A single tyrosine was the only aromatic residue in the site, surrounded by small hydrophobic side chains and many acidic ones on a set of helices and a short loop. It belonged to our target, a phage protein from Lactobacillus johnsonii, or possibly just one domain of it. Every structure and every effect on binding here came from computer prediction, so each is a plausible guess that nobody measured.

The target sequence: MTEQQKQVLTAIAGFMLSAAYKIDQIETENEEEKSDGVGMIVSGVTQLVERFGLDEDEMTAKAGIAIMLDTVFDNFDTEASNFMDKLRKNLKGEN

The starting antibody Fv: VH: EVQLVESGGDLVKPGGSLKLSCAASGFTFDNYYMSWVRQTPDKRLEWVATILGKGGKTYYPDSVKGRFTISRDNAKNTLYLQMSSLKSEDSAMYYCARSPKKGTPYFHYWGQGTLVTVSA VL: DIVMTQSPSSLTVTAGEKVTMSCTSSQSEPGSNPPYMLITWYQQKPGQPPKVLIYWNRFRASGVPDRFTGSGSGTDFTLTISSVQAEDLAVYYCQNFYRGKWTFGGGTKLELK

Here is the predicted structure of the unmutated complex.
Amino acid sequence: MTEQQKQVLTAIAGFMLSAAYKIDQIETENEEEKSDGVGMIVSGVTQLVERFGLDEDEMTAKAGIAIMLDTVFDNFDTEASNFMDKLRKNLKGEN
Amino acid sequence: EVQLVESGGDLVKPGGSLKLSCAASGFTFDNYYMSWVRQTPDKRLEWVATILGKGGKTYYPDSVKGRFTISRDNAKNTLYLQMSSLKSEDSAMYYCARSPKKGTPYFHYWGQGTLVTVSA
Amino acid sequence: DIVMTQSPSSLTVTAGEKVTMSCTSSQSEPGSNPPYMLITWYQQKPGQPPKVLIYWNRFRASGVPDRFTGSGSGTDFTLTISSVQAEDLAVYYCQNFYRGKWTFGGGTKLELK
Repeated sequence: MTEQQKQVLTAIAGFMLSAAYKIDQIETENEEEKSDGVGMIVSGVTQLVERFGLDEDEMTAKAGIAIMLDTVFDNFDTEASNFMDKLRKNLKGEN
Repeated sequence: EVQLVESGGDLVKPGGSLKLSCAASGFTFDNYYMSWVRQTPDKRLEWVATILGKGGKTYYPDSVKGRFTISRDNAKNTLYLQMSSLKSEDSAMYYCARSPKKGTPYFHYWGQGTLVTVSA
Repeated sequence: DIVMTQSPSSLTVTAGEKVTMSCTSSQSEPGSNPPYMLITWYQQKPGQPPKVLIYWNRFRASGVPDRFTGSGSGTDFTLTISSVQAEDLAVYYCQNFYRGKWTFGGGTKLELK
């Protein structure tokens, strides 16, 4: 398999992983159906990686923007919450 | 910094009741599913309950369904576990746990636990 | 219900050795349609709560060293430590998420000689 063919498959696997990530973030009362869909996609990605020897770091980078943006939001939310907690403690004299 | 602090563990007799609490800080509480996971004296881990971020839908294994109730107060950033009809098999360290996002594939943050002992 | 079976129950190894441990699920069968399991691996050191190492079968959590590798599909999954370090002494648990239920394996204890 050519290097170009591996690059294309890696991009496809990265897109599949991004889709699984976005689906997993849907809050739903149908967690059974959601987990089936996410699991199906993750299993497919795993098989592509193992069968064709895809570079997982490259795949994750190509999945990148949705996963990366959500990580940034999580870090920001944590920092904002920590700041507000410190501010409340200072105003109450609980330092 | 994400912090989860459990409380309310105690020694109780079989058939008794107990309510556990978990105080959460460092994140927007109602954005996250919250769970209780217990570790028995033989070090086995068991999932106990999960509740959606906004509340409403709850999940339980058959071993506690009907006896335990998970709930949350999003205004107080607090998770609860109401336990009733306690059995010796329920003796464990009870951990409060949070998923990494609204998704539920794993328990990313854990508290230090609160000990429940059910003994005659 | 899904049962997660981990093996071996304990390992004693020399630092620097490669370690592999397994996690196998029972399927409720009638038809082998499909257990798309979402497997998480946890490390638990004495006196601490579990810490995530691997999520979604194979992806390392933030801050987890490259020596930890998750692999497998279907019902058979493995955690590999390519070169064991002293700080890796712990109990390792696998955990399945399937159709709204979380199920843990019994654990594999890793010790140094």

Residues are numbered sequentially along each chain. In the starting model, the light chain lay across the helices, with light-chain W56 against the target's tyrosine, Y21, while the heavy chain reached the acidic loop around target E27 and E29. A script chose the mutations, and each mutant was built on the running best and compared with it.

Light-chain F59W, in CDR-L2, ranked about level with the start. The phenylalanine had rested on target L17 and M59, and the tryptophan kept both while reaching V45 and E56. Elsewhere, heavy-chain F27 lost a backbone hydrogen bond to target S81. The larger ring evidently fitted but brought no net gain, and the starting design remained the running best.

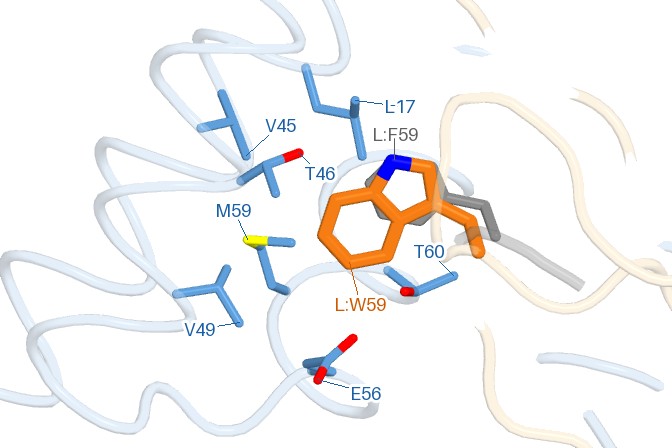
Light-chain F59W near target L17, V45, E56 and M59, with the old side chain in gray, the new one in orange and the target's residues in blue. Each close-up shows one of several predicted models, with close polar atoms joined by dashes; some don't hold up in repeat predictions, and the text doesn't count them.

Heavy-chain G53D, in CDR-H2, was predicted to be harmless. The glycine's backbone had hydrogen-bonded to target E27, whereas the aspartate put a negative charge beside that glutamate, and heavy-chain Y33 lost touch with E27 too. That sounds unfavorable, so perhaps these contacts counted for little. The mutation was not kept.

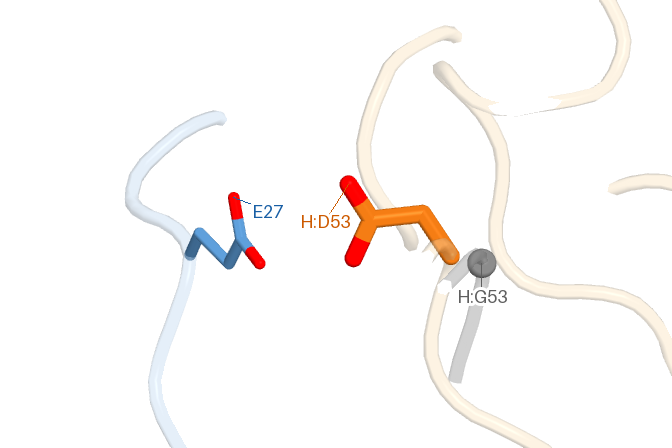
Heavy-chain G53D beside target E27.

Heavy-chain G26P in CDR-H1, together with light-chain Y98F in CDR-L3, left predicted binding essentially unchanged. Where the glycine had only grazed the target, the proline lay against T78 and N82 and made a backbone hydrogen bond to T78. Light-chain 98 gave up its faint contact with target S35 and D36. Neither mutation went forward.

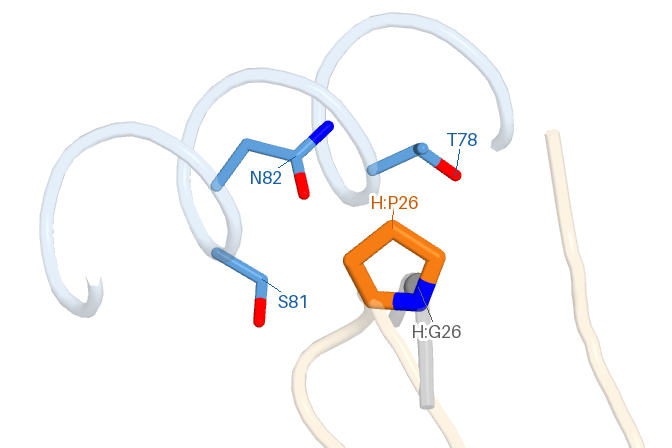
Heavy-chain G26P with target T78, S81 and N82.

Heavy-chain Y32I in CDR-H1, paired with light-chain W56F in CDR-L2, was predicted to weaken binding. The tyrosine had hydrogen-bonded to target D74, and the tryptophan had covered target L17, A20, Y21, D24, V38 and V42. Isoleucine has no hydroxyl, and phenylalanine offers a smaller face, so either could have mattered. The mutant could not be placed on the target with confidence, which left its contacts unknown, and it was discarded.

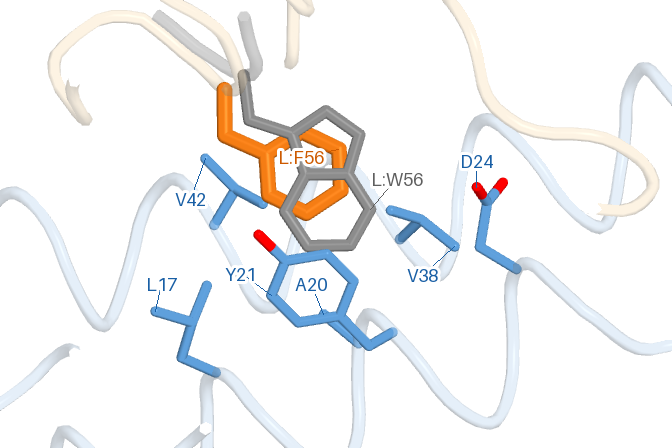
Light-chain W56F with target L17, A20, Y21, D24, V38 and V42.

Light-chain G100M, in CDR-L3, was predicted to boost binding. The glycine had just brushed target S35, while the methionine lay along E31 and E32. Glutamates have nonpolar stems below their charged tips, and a flexible methionine plausibly suited that surface. Among other shifts, heavy-chain L52 settled against target E31 and light-chain R58 against V49, while light-chain L38 left V38. This mutant became the running best.

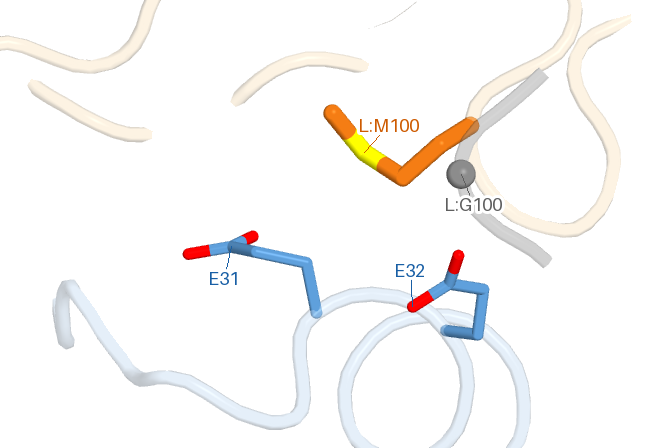
Light-chain G100M beside target E31 and E32.

Heavy-chain G55R, in CDR-H2, scored neither above nor below the running best. The glycine had made no consistent contact. The arginine stretched across target E27, T28 and E29, with a backbone hydrogen bond to E27 and a salt bridge to E29. The charges matched, but an exposed salt bridge competes with water, which may be why it earned nothing. The running best kept its glycine.

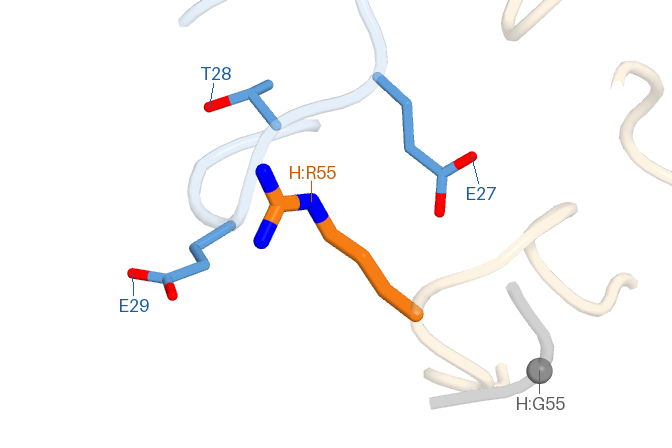
Heavy-chain G55R at target E27, T28 and E29, with the earlier binder overlaid on the new pose.

Heavy-chain L52G in CDR-H2, with light-chain Y36F in CDR-L1, ranked worse. Removing the leucine took away its packing against target E27 and E31, and heavy-chain K54 lost a backbone hydrogen bond to E27. The phenylalanine still covered target G39 and M40 and added S43, but it lacked the tyrosine's hydroxyl. This mutant could not separate the two effects, and both mutations were dropped.

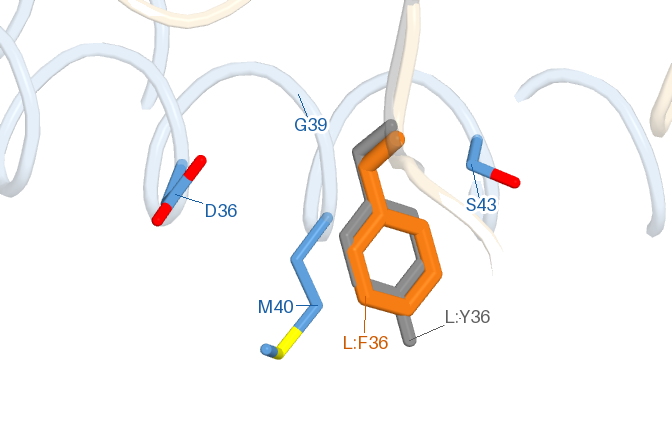
Light-chain Y36F near target D36, G39, M40 and S43.

Light-chain R58N in CDR-L2, combined with light-chain M100Y in CDR-L3, was predicted to diminish binding. The arginine had formed salt bridges with target E50 and E56 and leaned on T46 and V49, whereas the short, neutral asparagine hardly reached the surface. The tyrosine kept contact with target E31 and E32, added S35 and hydrogen-bonded to E31, although neighboring light-chain R99 lost its backbone bond to S35. The lost salt bridges were a likely cost, but that remained an inference, and the pair was set aside.

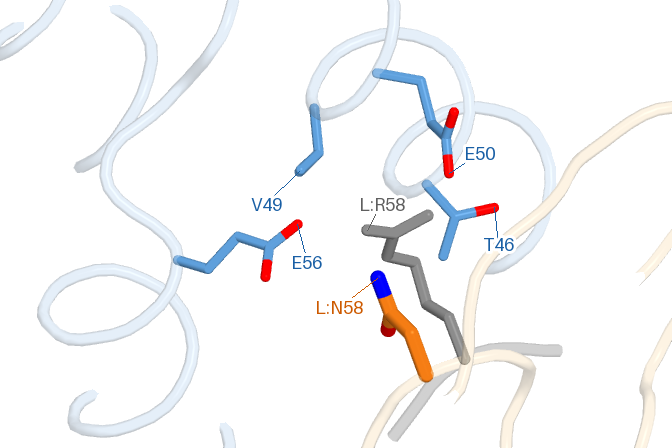
Light-chain R58N with target T46, V49, E50 and E56.

Heavy-chain G55R, now with light-chain F97Y in CDR-L3, was predicted to strengthen binding. The arginine again spanned target E27 to E29 and formed its salt bridge with E29, while heavy-chain K57 lost a hydrogen bond to that residue's backbone. The tyrosine rested on target S35, just as the phenylalanine had. Since G55R alone had been neutral on this background, the gain seemed to need F97Y, by itself or in combination, though the contacts did not show why. Both mutations entered the running best.

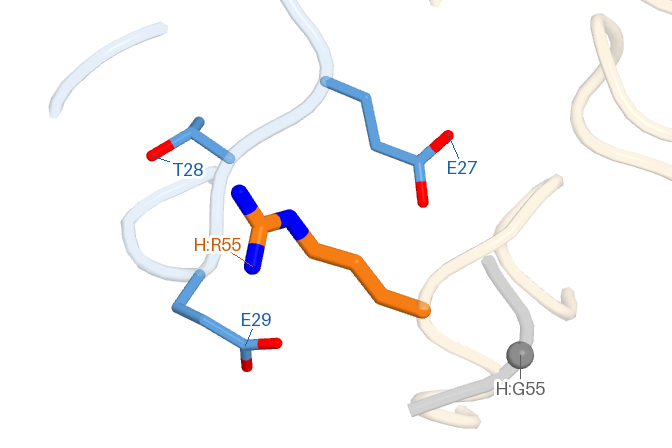
Heavy-chain G55R alongside target E27, T28 and E29.

Light-chain Y98L, in CDR-L3, made no real difference to the ranking. Tyrosine and leucine alike only skimmed target S35 and D36, so the interface apparently asked little of this side chain. The tyrosine stayed.

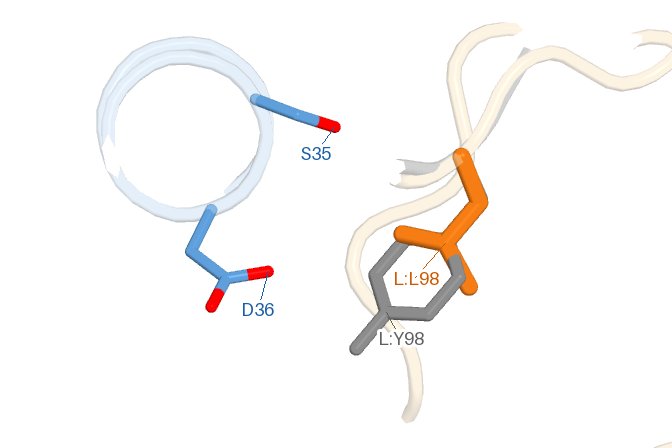
Light-chain Y98L near target S35 and D36.

Heavy-chain G103S, in CDR-H3, scored above the running best. The glycine had scarcely met target D24, but the serine hydrogen-bonded to it, a small hydroxyl being a natural partner for a nearby carboxylate. Heavy-chain K102 also gained a backbone hydrogen bond to target K34, and light-chain Y36 gained hydrogen bonds to S35, while several heavy-chain contacts with E27 disappeared. The benefit may therefore have come partly from a resettling of the interface. The serine was carried forward.

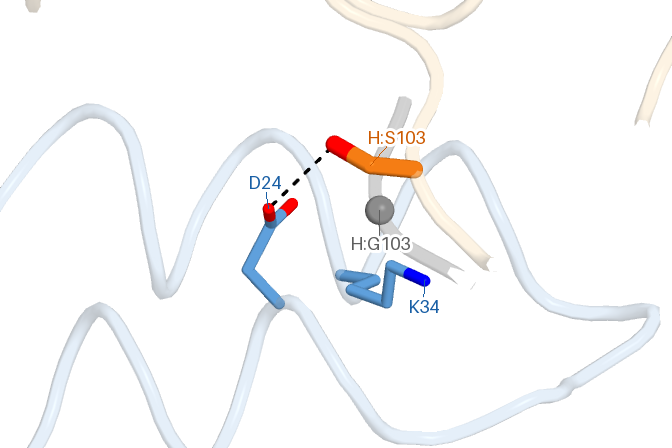
Heavy-chain G103S with target D24 and K34.

Heavy-chain L52Q in CDR-H2, along with light-chain M100F in CDR-L3, was predicted to be harmful. The glutamine traded the leucine's packing on target E31 for a hydrogen bond, touched E27 and bonded to the backbone of T28. The phenylalanine held target E31 but let go of E32, and light-chain R99 lost its bond to the E32 backbone. A rigid ring may have followed that surface less well than methionine, although either mutation could have been responsible. Neither was retained.

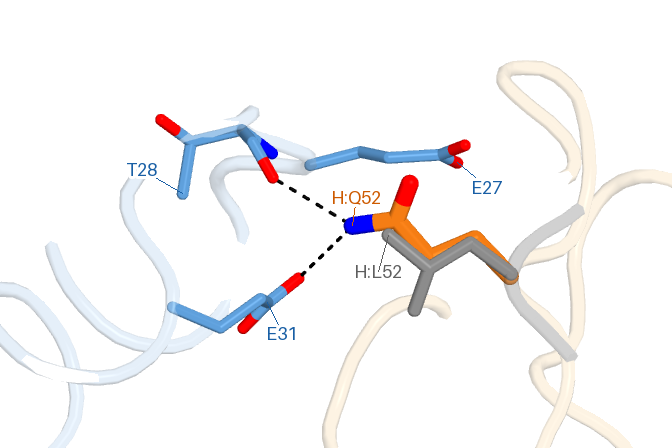
Heavy-chain L52Q near target E27, T28 and E31, with the earlier binder overlaid on the new pose.

Heavy-chain Y33H in CDR-H1, with light-chain W56V in CDR-L2, ranked far worse. The tyrosine had packed against target E31 and hydrogen-bonded to it, but the shorter histidine found no lasting contact. Of the broad patch beneath the tryptophan, the valine reached only target V42. Two aromatic contacts had been stripped back at once, so the damage could not be apportioned, and the running best stood.

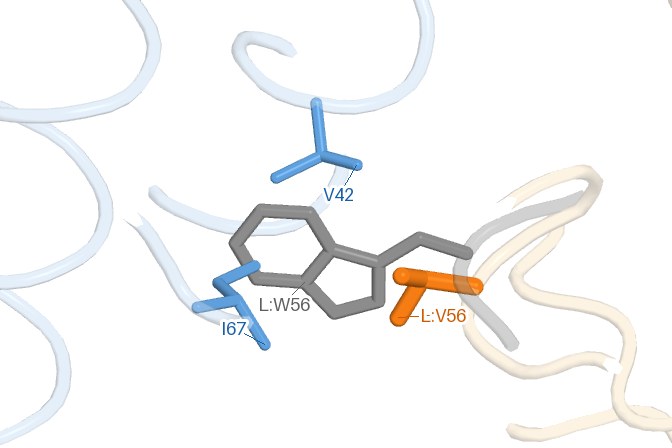
Light-chain W56V with target V42 and I67, with the earlier binder overlaid on the new pose.

Heavy-chain S103I, in CDR-H3, scored below the running best. The isoleucine could not hydrogen-bond to target D24 and merely brushed D24 and Q25. Heavy-chain K102 lost its bond to target K34, and heavy-chain contacts with E27 returned. With serine ahead of both glycine and isoleucine, a small hydrogen-bond donor looked the best fit here, and it was kept.

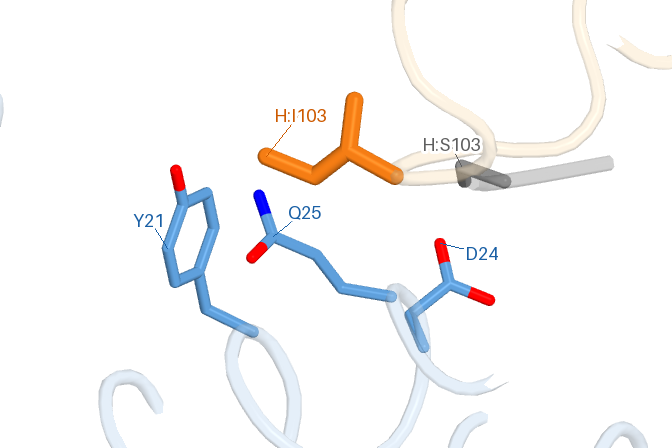
Heavy-chain S103I near target Y21, D24 and Q25, with the earlier binder overlaid on the new pose.

Heavy-chain L52F, in CDR-H2, was predicted to be harmless. The leucine had touched target E31, while the phenylalanine made no stable contact, and light-chain R99 lost its bond to the backbone of target E32. This suggested that the leucine's packing was dispensable, and cautioned against blaming position 52 for the earlier paired losses. With nothing gained, the leucine remained.

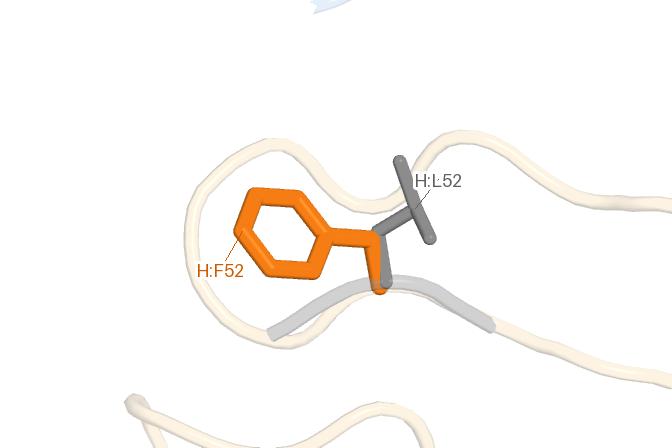
Heavy-chain L52F, with no target residue near enough to be drawn, and the earlier binder overlaid on the new pose.

Heavy-chain R55Y, in CDR-H2, ranked alongside the running best. The salt bridge to target E29 vanished, and the ring lay across E27, T28 and E29 instead. As with the earlier comparison of glycine and arginine, positive charge seemed optional here. The arginine was left in place.

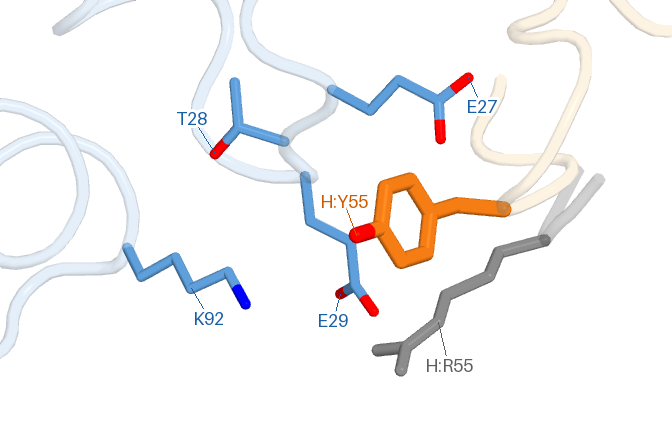
Heavy-chain R55Y with target E27, T28, E29 and K92.

Light-chain W56N, in CDR-L2, was predicted to weaken binding sharply. The small, polar asparagine abandoned target L17, A20, Y21, D24 and V38 and only grazed V42, while light-chain N57 lost its hydrogen bond to target T46. This time the position had changed alone. The result pointed to a need for a large ring over this mostly hydrophobic patch, consistent with the paired mutants carrying phenylalanine or valine. The tryptophan stayed.

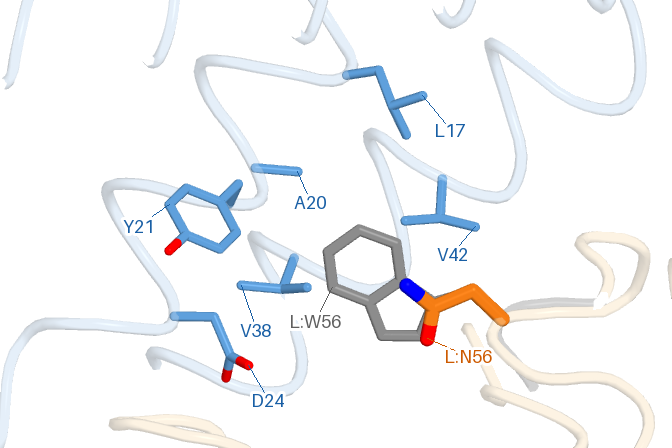
Light-chain W56N over target L17, A20, Y21, D24, V38 and V42.

Light-chain Y36F, in CDR-L1 and now on its own, was predicted to diminish binding. In the running best, the tyrosine hydrogen-bonded to the side chains and backbones of target S35 and D36. The phenylalanine lost those residues, keeping G39 and M40 and picking up S43. Because the two side chains differ only by a hydroxyl, that group's hydrogen bonds were the likeliest explanation, and the mutation was rejected.

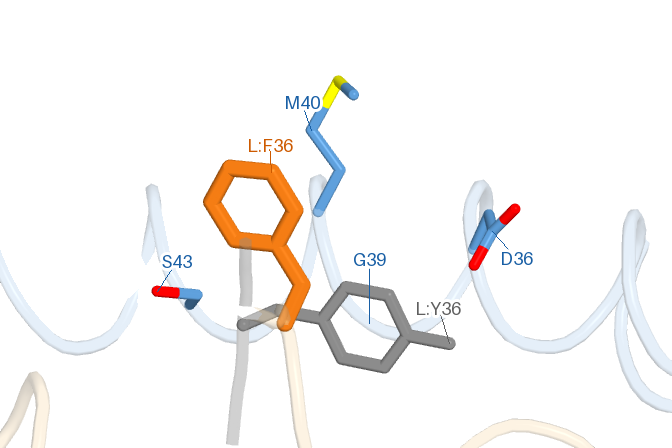
Light-chain Y36F near target D36, G39, M40 and S43, with the earlier binder overlaid on the new pose.

The best design overall carried heavy-chain G55R and G103S with light-chain F97Y and G100M. It ranked far better than the start, and its interface was predicted with confidence.

Its sequence: VH: EVQLVESGGDLVKPGGSLKLSCAASGFTFDNYYMSWVRQTPDKRLEWVATILGKRGKTYYPDSVKGRFTISRDNAKNTLYLQMSSLKSEDSAMYYCARSPKKSTPYFHYWGQGTLVTVSA VL: DIVMTQSPSSLTVTAGEKVTMSCTSSQSEPGSNPPYMLITWYQQKPGQPPKVLIYWNRFRASGVPDRFTGSGSGTDFTLTISSVQAEDLAVYYCQNYYRMKWTFGGGTKLELK

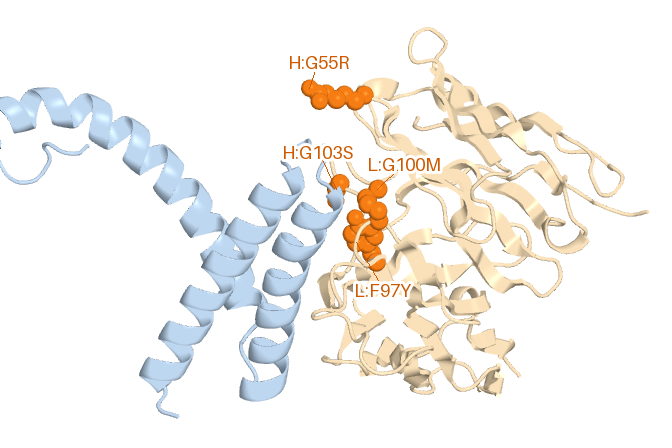
The final complex, with the target in pale blue, the binder in pale orange and the side chains that differ from the start as orange spheres.

So what did this target want? The predictions favored, above all, a tryptophan at light-chain 56, covering the patch around target L17, Y21, V38 and V42. They also favored a tyrosine at light-chain 36 for target S35 and D36, a small hydroxyl at heavy-chain 103 for target D24, and a flexible methionine at light-chain 100 along target E31 and E32. The case for arginine at light-chain 58 facing target E50 and E56, tyrosine at heavy-chain 33 on target E31, and tyrosine at light-chain 97 on target S35 was less certain, because those positions changed only in pairs.

Heavy-chain 52, 53 and 55 and light-chain 59 and 98 tolerated the single mutations tried, and extra contacts with the acidic loop did not by themselves help. The predictions argued against shrinking the tryptophan, removing the hydroxyl at light-chain 36, or putting a bulky hydrophobic side chain where the serine met target D24.